# Side-chain replacements in a minibinder against a LEA-2 domain protein

The target is a late embryogenesis abundant protein with a LEA-2 subgroup domain, from flowering plants (Mesangiospermae).

Target sequence: MLHPTKPEFYLKEANIYQLNLSGPRLLNSSIQITLFSKNPNQRLGVFYDQLQAYASYKGQQITLDSSLPPFYQGHEETNVITASLIGSEVPVSPSFGYEVIRDQTAGTLAVSLKLNGRLRWKVGTWVSGRYRLNISCVIIMDFPKVVSGPLSLKKGTKCSTSV

Starting minibinder, 82 residues: NNEDKLSARTYLRMLREFLSPMEKGNASLEEVEELYELAEELEFDEEEMKDEELKREKEEFMKGLEELRKEAKEAKKAAEAA

Here is the predicted structure of the unmutated complex.
């Protein structure tokens, strides 16, 4: 018998296809994400509403918000969520280029994935009020001096959630 | 694992959000029993056990749920007899 639990989110794949400055402080970015969401509850269903995703680097947002379609997740179900996170001419700090080069020299790039939205619980035909949902995942990638393809997630991780 | 669990306050809030409309609506015995099973899974950690208001709210919730459960059982019994 399990105490009711928060939905679980796992980062399974992440690829950075673009991360370049097009002007002194303007960033273009393109990131593809694959998440698994699991509802571990035996008696509660979950409706997900108004989920929005973005990526950040060292505390600054580097992609625009991307809205995810609402969906329902039944008891003990696992769903696959994919998203394309795009930034075009996004303002970044003057130190952005230096920080990226420093990470490349160290051989590792870390980017945060953030999802925010609302959920509603379901029992039978009855649905609860809205609860705020926040998800934070860390994308850690090898970052070599010579990049010959997209940067890819090293290892899948469980994201942190708050409800 | 405590990081994955809903707090007792959040969970009780959710349970109360189900009870109120079920009391006003035509909740089936099956749906009321599902809510009862969920309520039985509510656990307080050490800090939550010190919260007298939360414990009182739980007691009031359980009283309302038991009343609803009795009503749903009687309604089903009456329907089967007809």

The site consists mostly of target loops: the segment from Met1 to Lys6, the Arg43–Leu44 pair, and the aromatic-rich stretch from Trp121 to Tyr131. The binder meets them mainly with its opening loop and first two helices.

All structures and outcomes here are computed predictions, with no experimental measurements behind them. Each mutant is made from, and compared with, the best design so far, called the incumbent.

## P21A

Would P21A strengthen the binder's grip on the target?

Prediction: Yes, it strengthens modelled binding. Binder Pro21, in helix 1, rests against target Trp126, and alanine keeps that contact, while binder Glu34 gains one with target Val123. Alanine restores the backbone NH that proline lacks, so a more regular helix may explain the gain. This mutant becomes the incumbent.

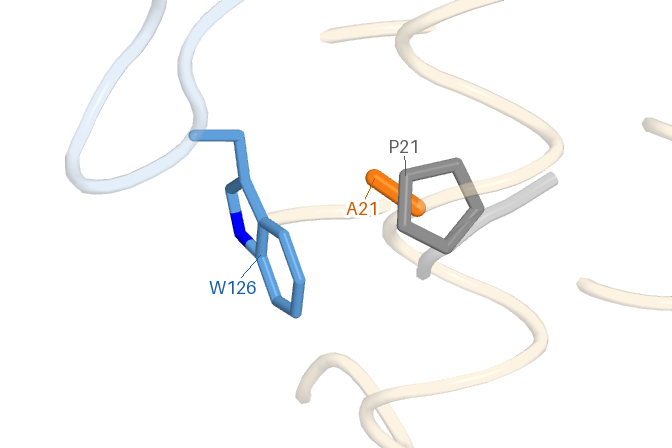
P21A beside target Trp126, with the old side chain gray, the new one orange and the target blue. Here and below, any dashes link polar atoms that lie close in one sampled model; the text goes by what most predictions agree on, which may be fewer bonds.

## E17D

Is there any binding benefit from E17D?

Prediction: Yes, a predicted benefit. In helix 1, both acids hydrogen-bond to target Tyr131 and the Gly129 backbone, but aspartate lies against Ser128 instead of Tyr131. Binder Arg13 adds a backbone hydrogen bond to Tyr131, and binder Met14 reaches target Pro4. The shorter side chain perhaps lets the helix settle closer. The incumbent is now P21A/E17D.

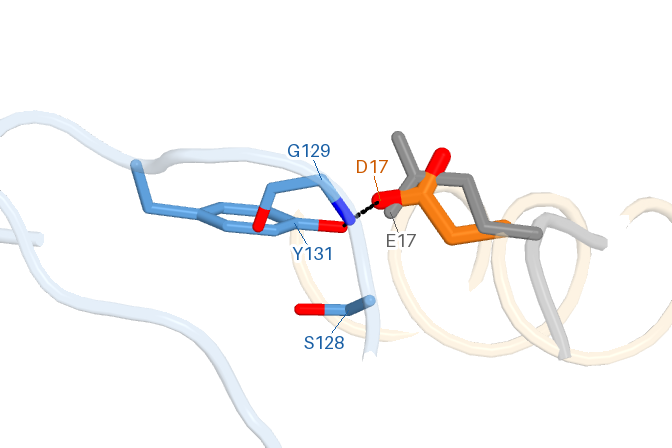
E17D with target Ser128, Gly129 and Tyr131.

## Y11F

What does Y11F do to affinity for the target?

Prediction: It reduces computed affinity. Either ring at this helix 1 position touches target His3 and Pro4, but binder Leu38 loses target Leu44 and Val123. The tyrosine hydroxyl has no hydrogen bond to the target, so its contribution may be indirect. Tyr11 stays.

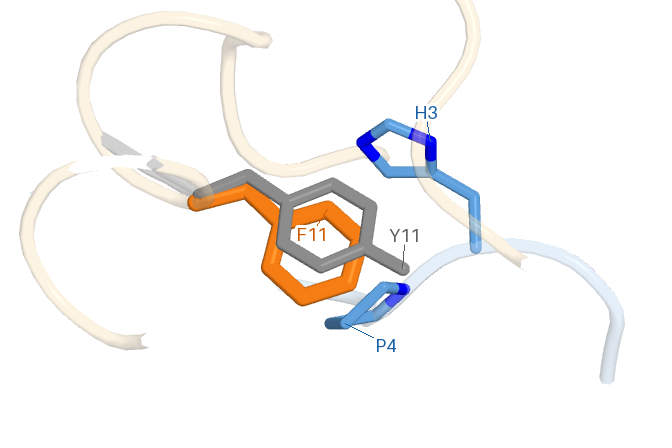
Y11F with target His3 and Pro4.

## E31L

What happens to binding in the E31L mutant?

Prediction: It likely falls sharply. Binder Glu31, in helix 2, both leans on target Trp126 and hydrogen-bonds to it. Leucine preserves the contact but cannot accept a bond from the indole NH, a plausible reason for the drop. Glu31 stays.

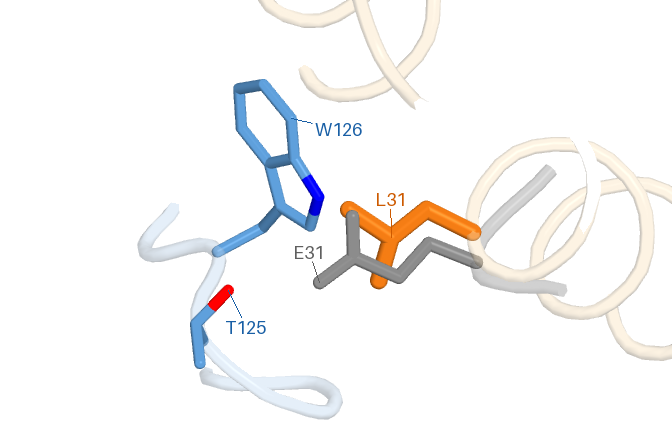
E31L with target Thr125 and Trp126.

## E37W

Would E37W tighten the binder's hold?

Prediction: No, modelled binding stays roughly where it was. Binder Glu37, in helix 2, forms a salt bridge with target Arg43, whereas tryptophan lies against that arginine. One interaction may compensate for the other, or neither may matter much. The replacement is not kept.

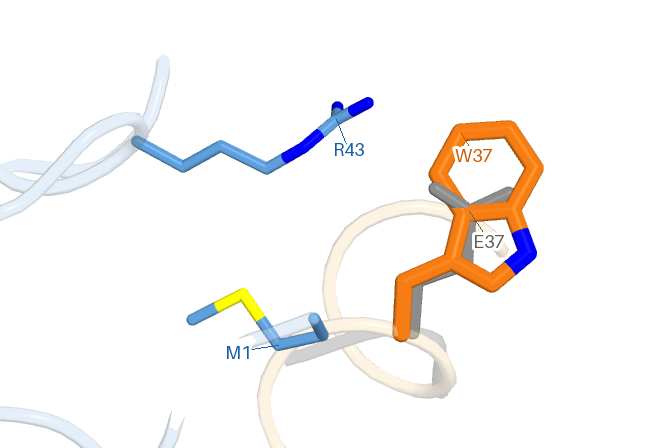
E37W with target Met1 and Arg43.

## A27S

Does A27S bring any binding benefit?

Prediction: No benefit and no harm are expected. Binder Ala27, in the loop between helices 1 and 2, touches target Trp126. Serine is also small and does the same, without its hydroxyl finding a partner on the target. The incumbent stands.

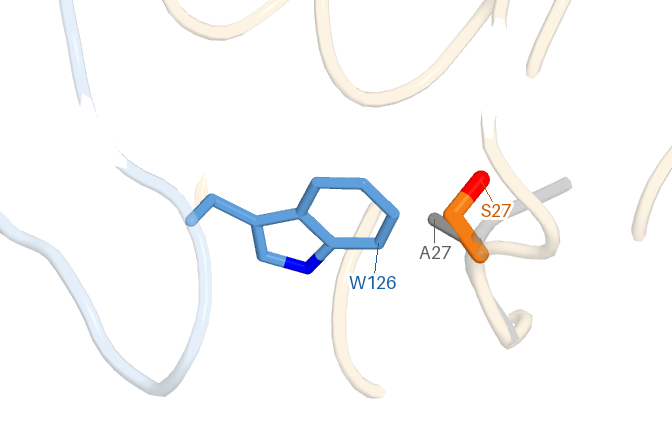
A27S with target Trp126.

## L6T

What does L6T do to affinity?

Prediction: It greatly reduces computed affinity. Binder Leu6, in the opening loop, nestles among target Pro4, Thr5, Lys6, Trp121 and Val163, while its backbone hydrogen-bonds to His3 and Pro4. Threonine only grazes Pro4 and Lys6, and those bonds disappear. Leucine's nonpolar bulk apparently holds the backbone in place, and it is retained.

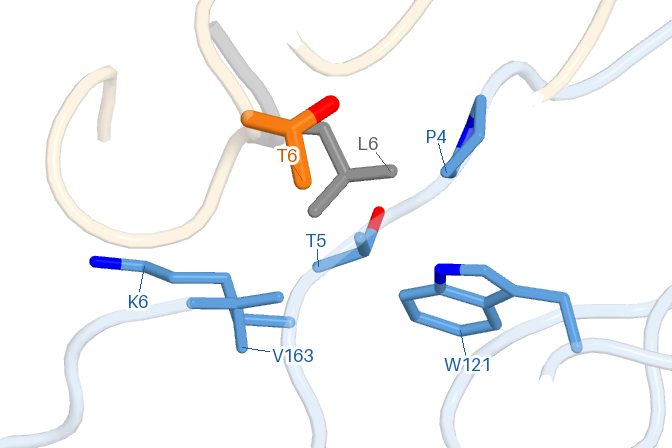
L6T with target Pro4, Thr5, Lys6, Trp121 and Val163.

## M62E

How does binding fare in the M62E mutant?

Prediction: It likely drops steeply. Neither residue at this helix 4 position makes lasting contact with the target, so direct contacts cannot explain the result. Binder Tyr11, Met14 and Phe18 lose target His3, Pro4 and Leu44, respectively, suggesting that the new charge disturbs the fold supporting helix 1. Met62 stays.

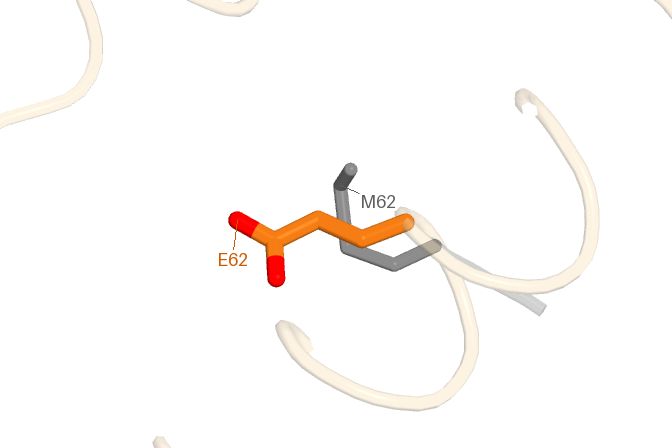
M62E, with no target residue near enough to draw.

## L38V

Would L38V strengthen the grip?

Prediction: No, it weakens the modelled grip considerably. From helix 2, binder Leu38 reaches target Met1, Leu44 and Val123, whereas valine meets only Arg43. Binder Phe18 also loses Leu44. Valine is probably too short to cover this nonpolar patch, and its branching near the backbone suits helices less well. Leu38 stays.

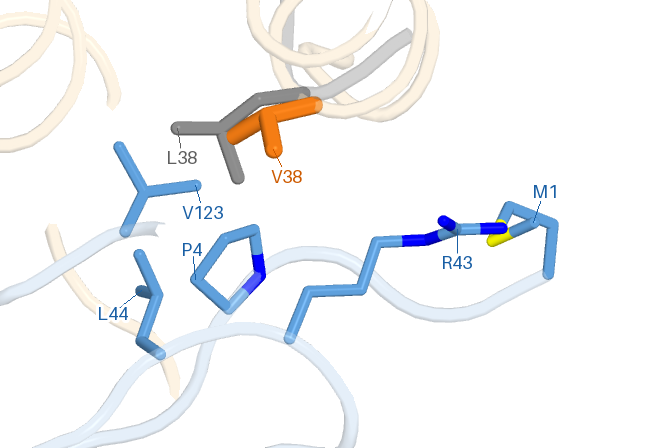
L38V with target Met1, Pro4, Arg43, Leu44 and Val123.

## M14F

Is any binding gained from M14F?

Prediction: None, it is a large predicted liability. In helix 1, phenylalanine keeps methionine's contacts with target Leu44, Trp121 and Tyr131 but loses Pro4. Binder Leu6 also loses its backbone hydrogen bonds to target His3 and Pro4. A rigid ring may pry apart surfaces that flexible methionine fits between. Met14 stays.

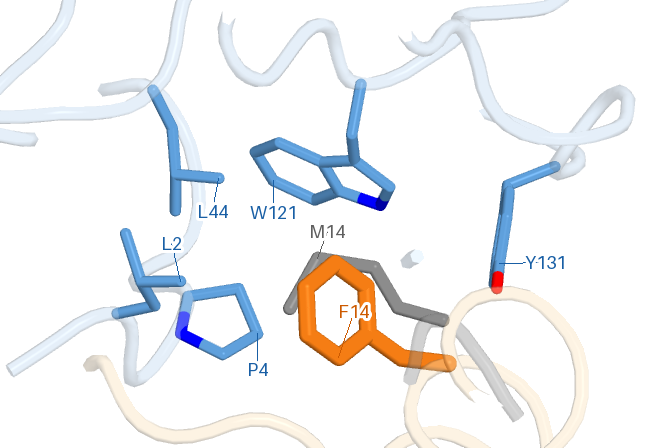
M14F with target Leu2, Pro4, Leu44, Trp121 and Tyr131.

## E37M

What does E37M do to affinity?

Prediction: It leaves computed affinity about the same. Methionine gives up the salt bridge to target Arg43 and instead rests against Arg43 and Met1. Together with E37W, this suggests that the bridge is dispensable when another sizeable side chain takes its place. The incumbent keeps Glu37.

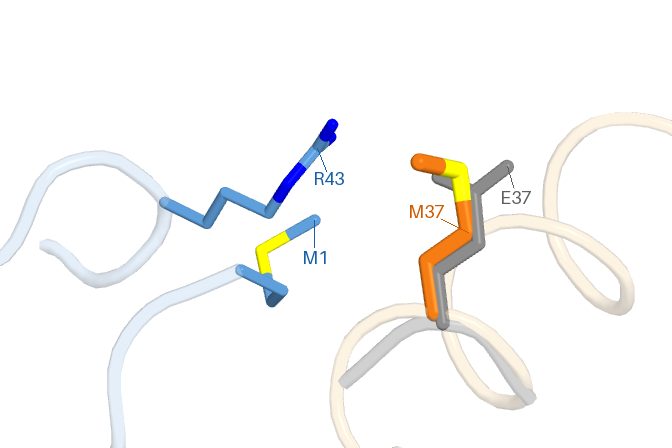
E37M with target Met1 and Arg43.

## D4N

What happens to binding in the D4N mutant?

Prediction: It likely goes down. Binder Asp4, in the opening loop, forms a salt bridge with target Lys158 but sits near the like-charged Glu8. Asparagine keeps the backbone pairing with target Lys6 and adds hydrogen bonds to Lys6 and Glu8, yet forfeits the bridge. That attraction seems to outweigh both the repulsion and the new bonds. Asp4 stays.

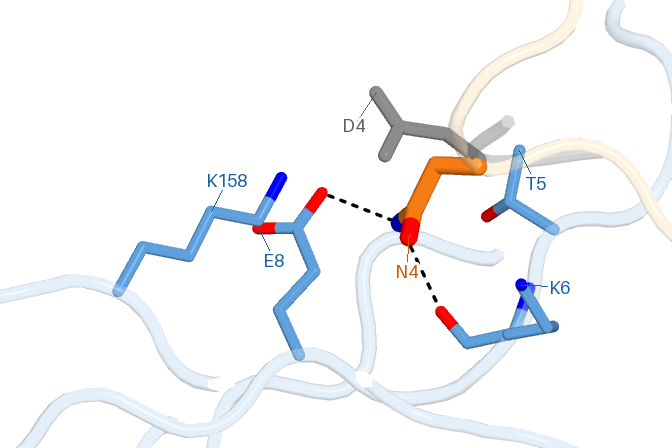
D4N with target Thr5, Lys6, Glu8 and Lys158.

## R13F

Would R13F improve the binder's hold?

Prediction: No, the modelled hold is much weaker. In helix 1, phenylalanine retains arginine's contact and backbone hydrogen bond with target Tyr131, but loses the hydrogen bond to the Arg130 backbone. Its ring has no donor to offer a carbonyl, which may account for the loss. Arg13 stays.

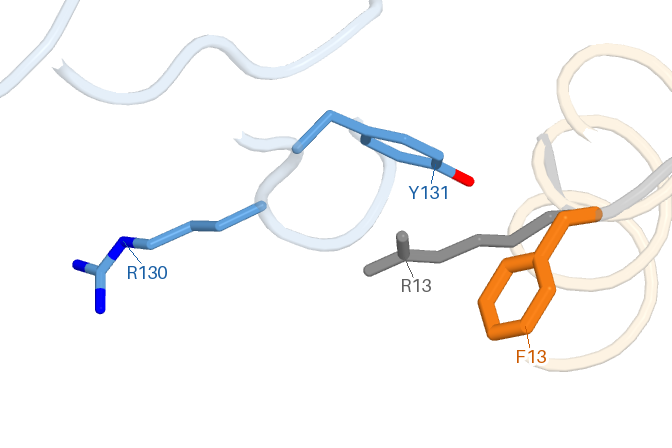
R13F with target Arg130 and Tyr131.

## M22I

Is there any binding benefit from M22I?

Prediction: None, it is a predicted liability. Both residues touch target Trp126 from helix 1. Binder Glu34 and Leu35 now meet that ring too, but binder Phe18 loses target Leu44 and Lys122, and binder Met14 loses Pro4. Branched isoleucine may shift how the helix sits. Met22 stays.

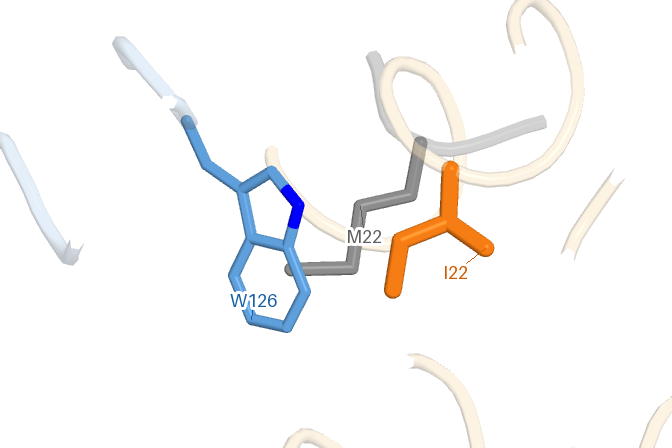
M22I with target Trp126.

## E40A

What does E40A do to affinity?

Prediction: It leaves expected affinity essentially alone. Binder Glu40, in helix 2, only brushes target Met1, and alanine makes no persistent contact, so there was probably little to lose. The incumbent is unchanged.

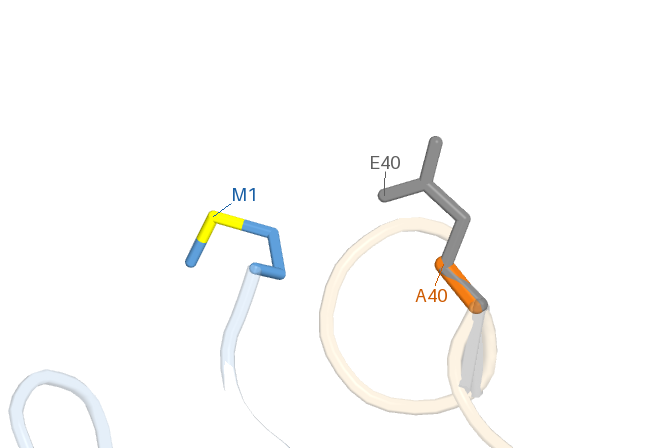
E40A with target Met1.

## L6N

What becomes of binding in the L6N mutant?

Prediction: It likely falls a long way. Asparagine merely skims the target pocket that binder Leu6 fills, and the backbone hydrogen bonds to target His3 and Pro4 vanish. As with threonine, a smaller, polar side chain seems unable to anchor the loop. Leu6 stays.

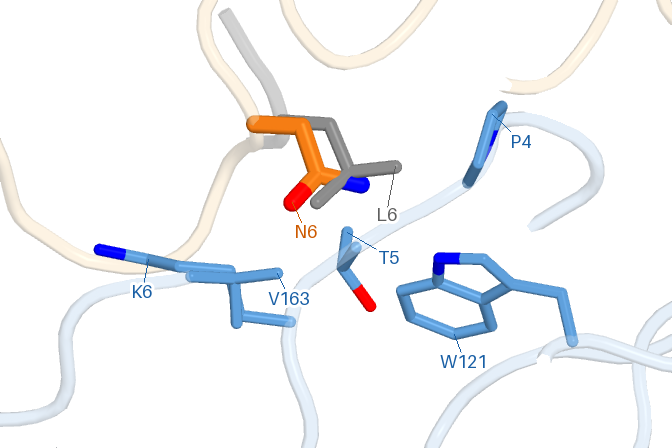
L6N with target Pro4, Thr5, Lys6, Trp121 and Val163.

## What this target wants from a binder

The best design overall is P21A/E17D, predicted to bind far better than the starting design.

Final sequence: NNEDKLSARTYLRMLRDFLSAMEKGNASLEEVEELYELAEELEFDEEEMKDEELKREKEEFMKGLEELRKEAKEAKKAAEAA

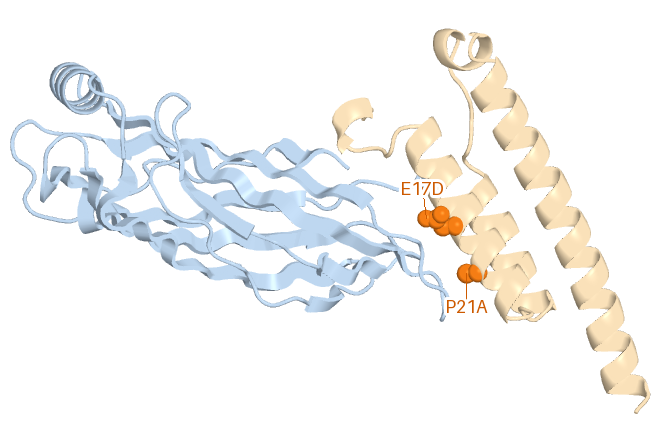
The final complex, with the target pale blue, the binder pale orange and the P21A/E17D side chains as orange spheres.

The predictions favor closely fitted nonpolar side chains on the binder: Leu6 in the pocket around target Pro4, Trp121 and Val163, flexible Met14 beside Leu44 and Trp121, Leu38 across Leu44 and Val123, and Met22 against Trp126. Binder Phe18 also makes broad contact, though no mutant tests it.

Around these, the predictions favor specific polar partners: binder Asp4 for target Lys158, Arg13 for the Arg130 backbone, the short Asp17 for Gly129 and Tyr131, and Glu31 for Trp126. They also prefer alanine to proline at binder position 21 and tyrosine to phenylalanine at 11. Positions 27, 37 and 40 tolerate the replacements tried, without gain.

They argue against polar residues at binder position 6, phenylalanine at 13 or 14, branching near the backbone at 22 or 38, removing the acid at 4 or 31, and introducing one at 62, even though that position lies away from the target.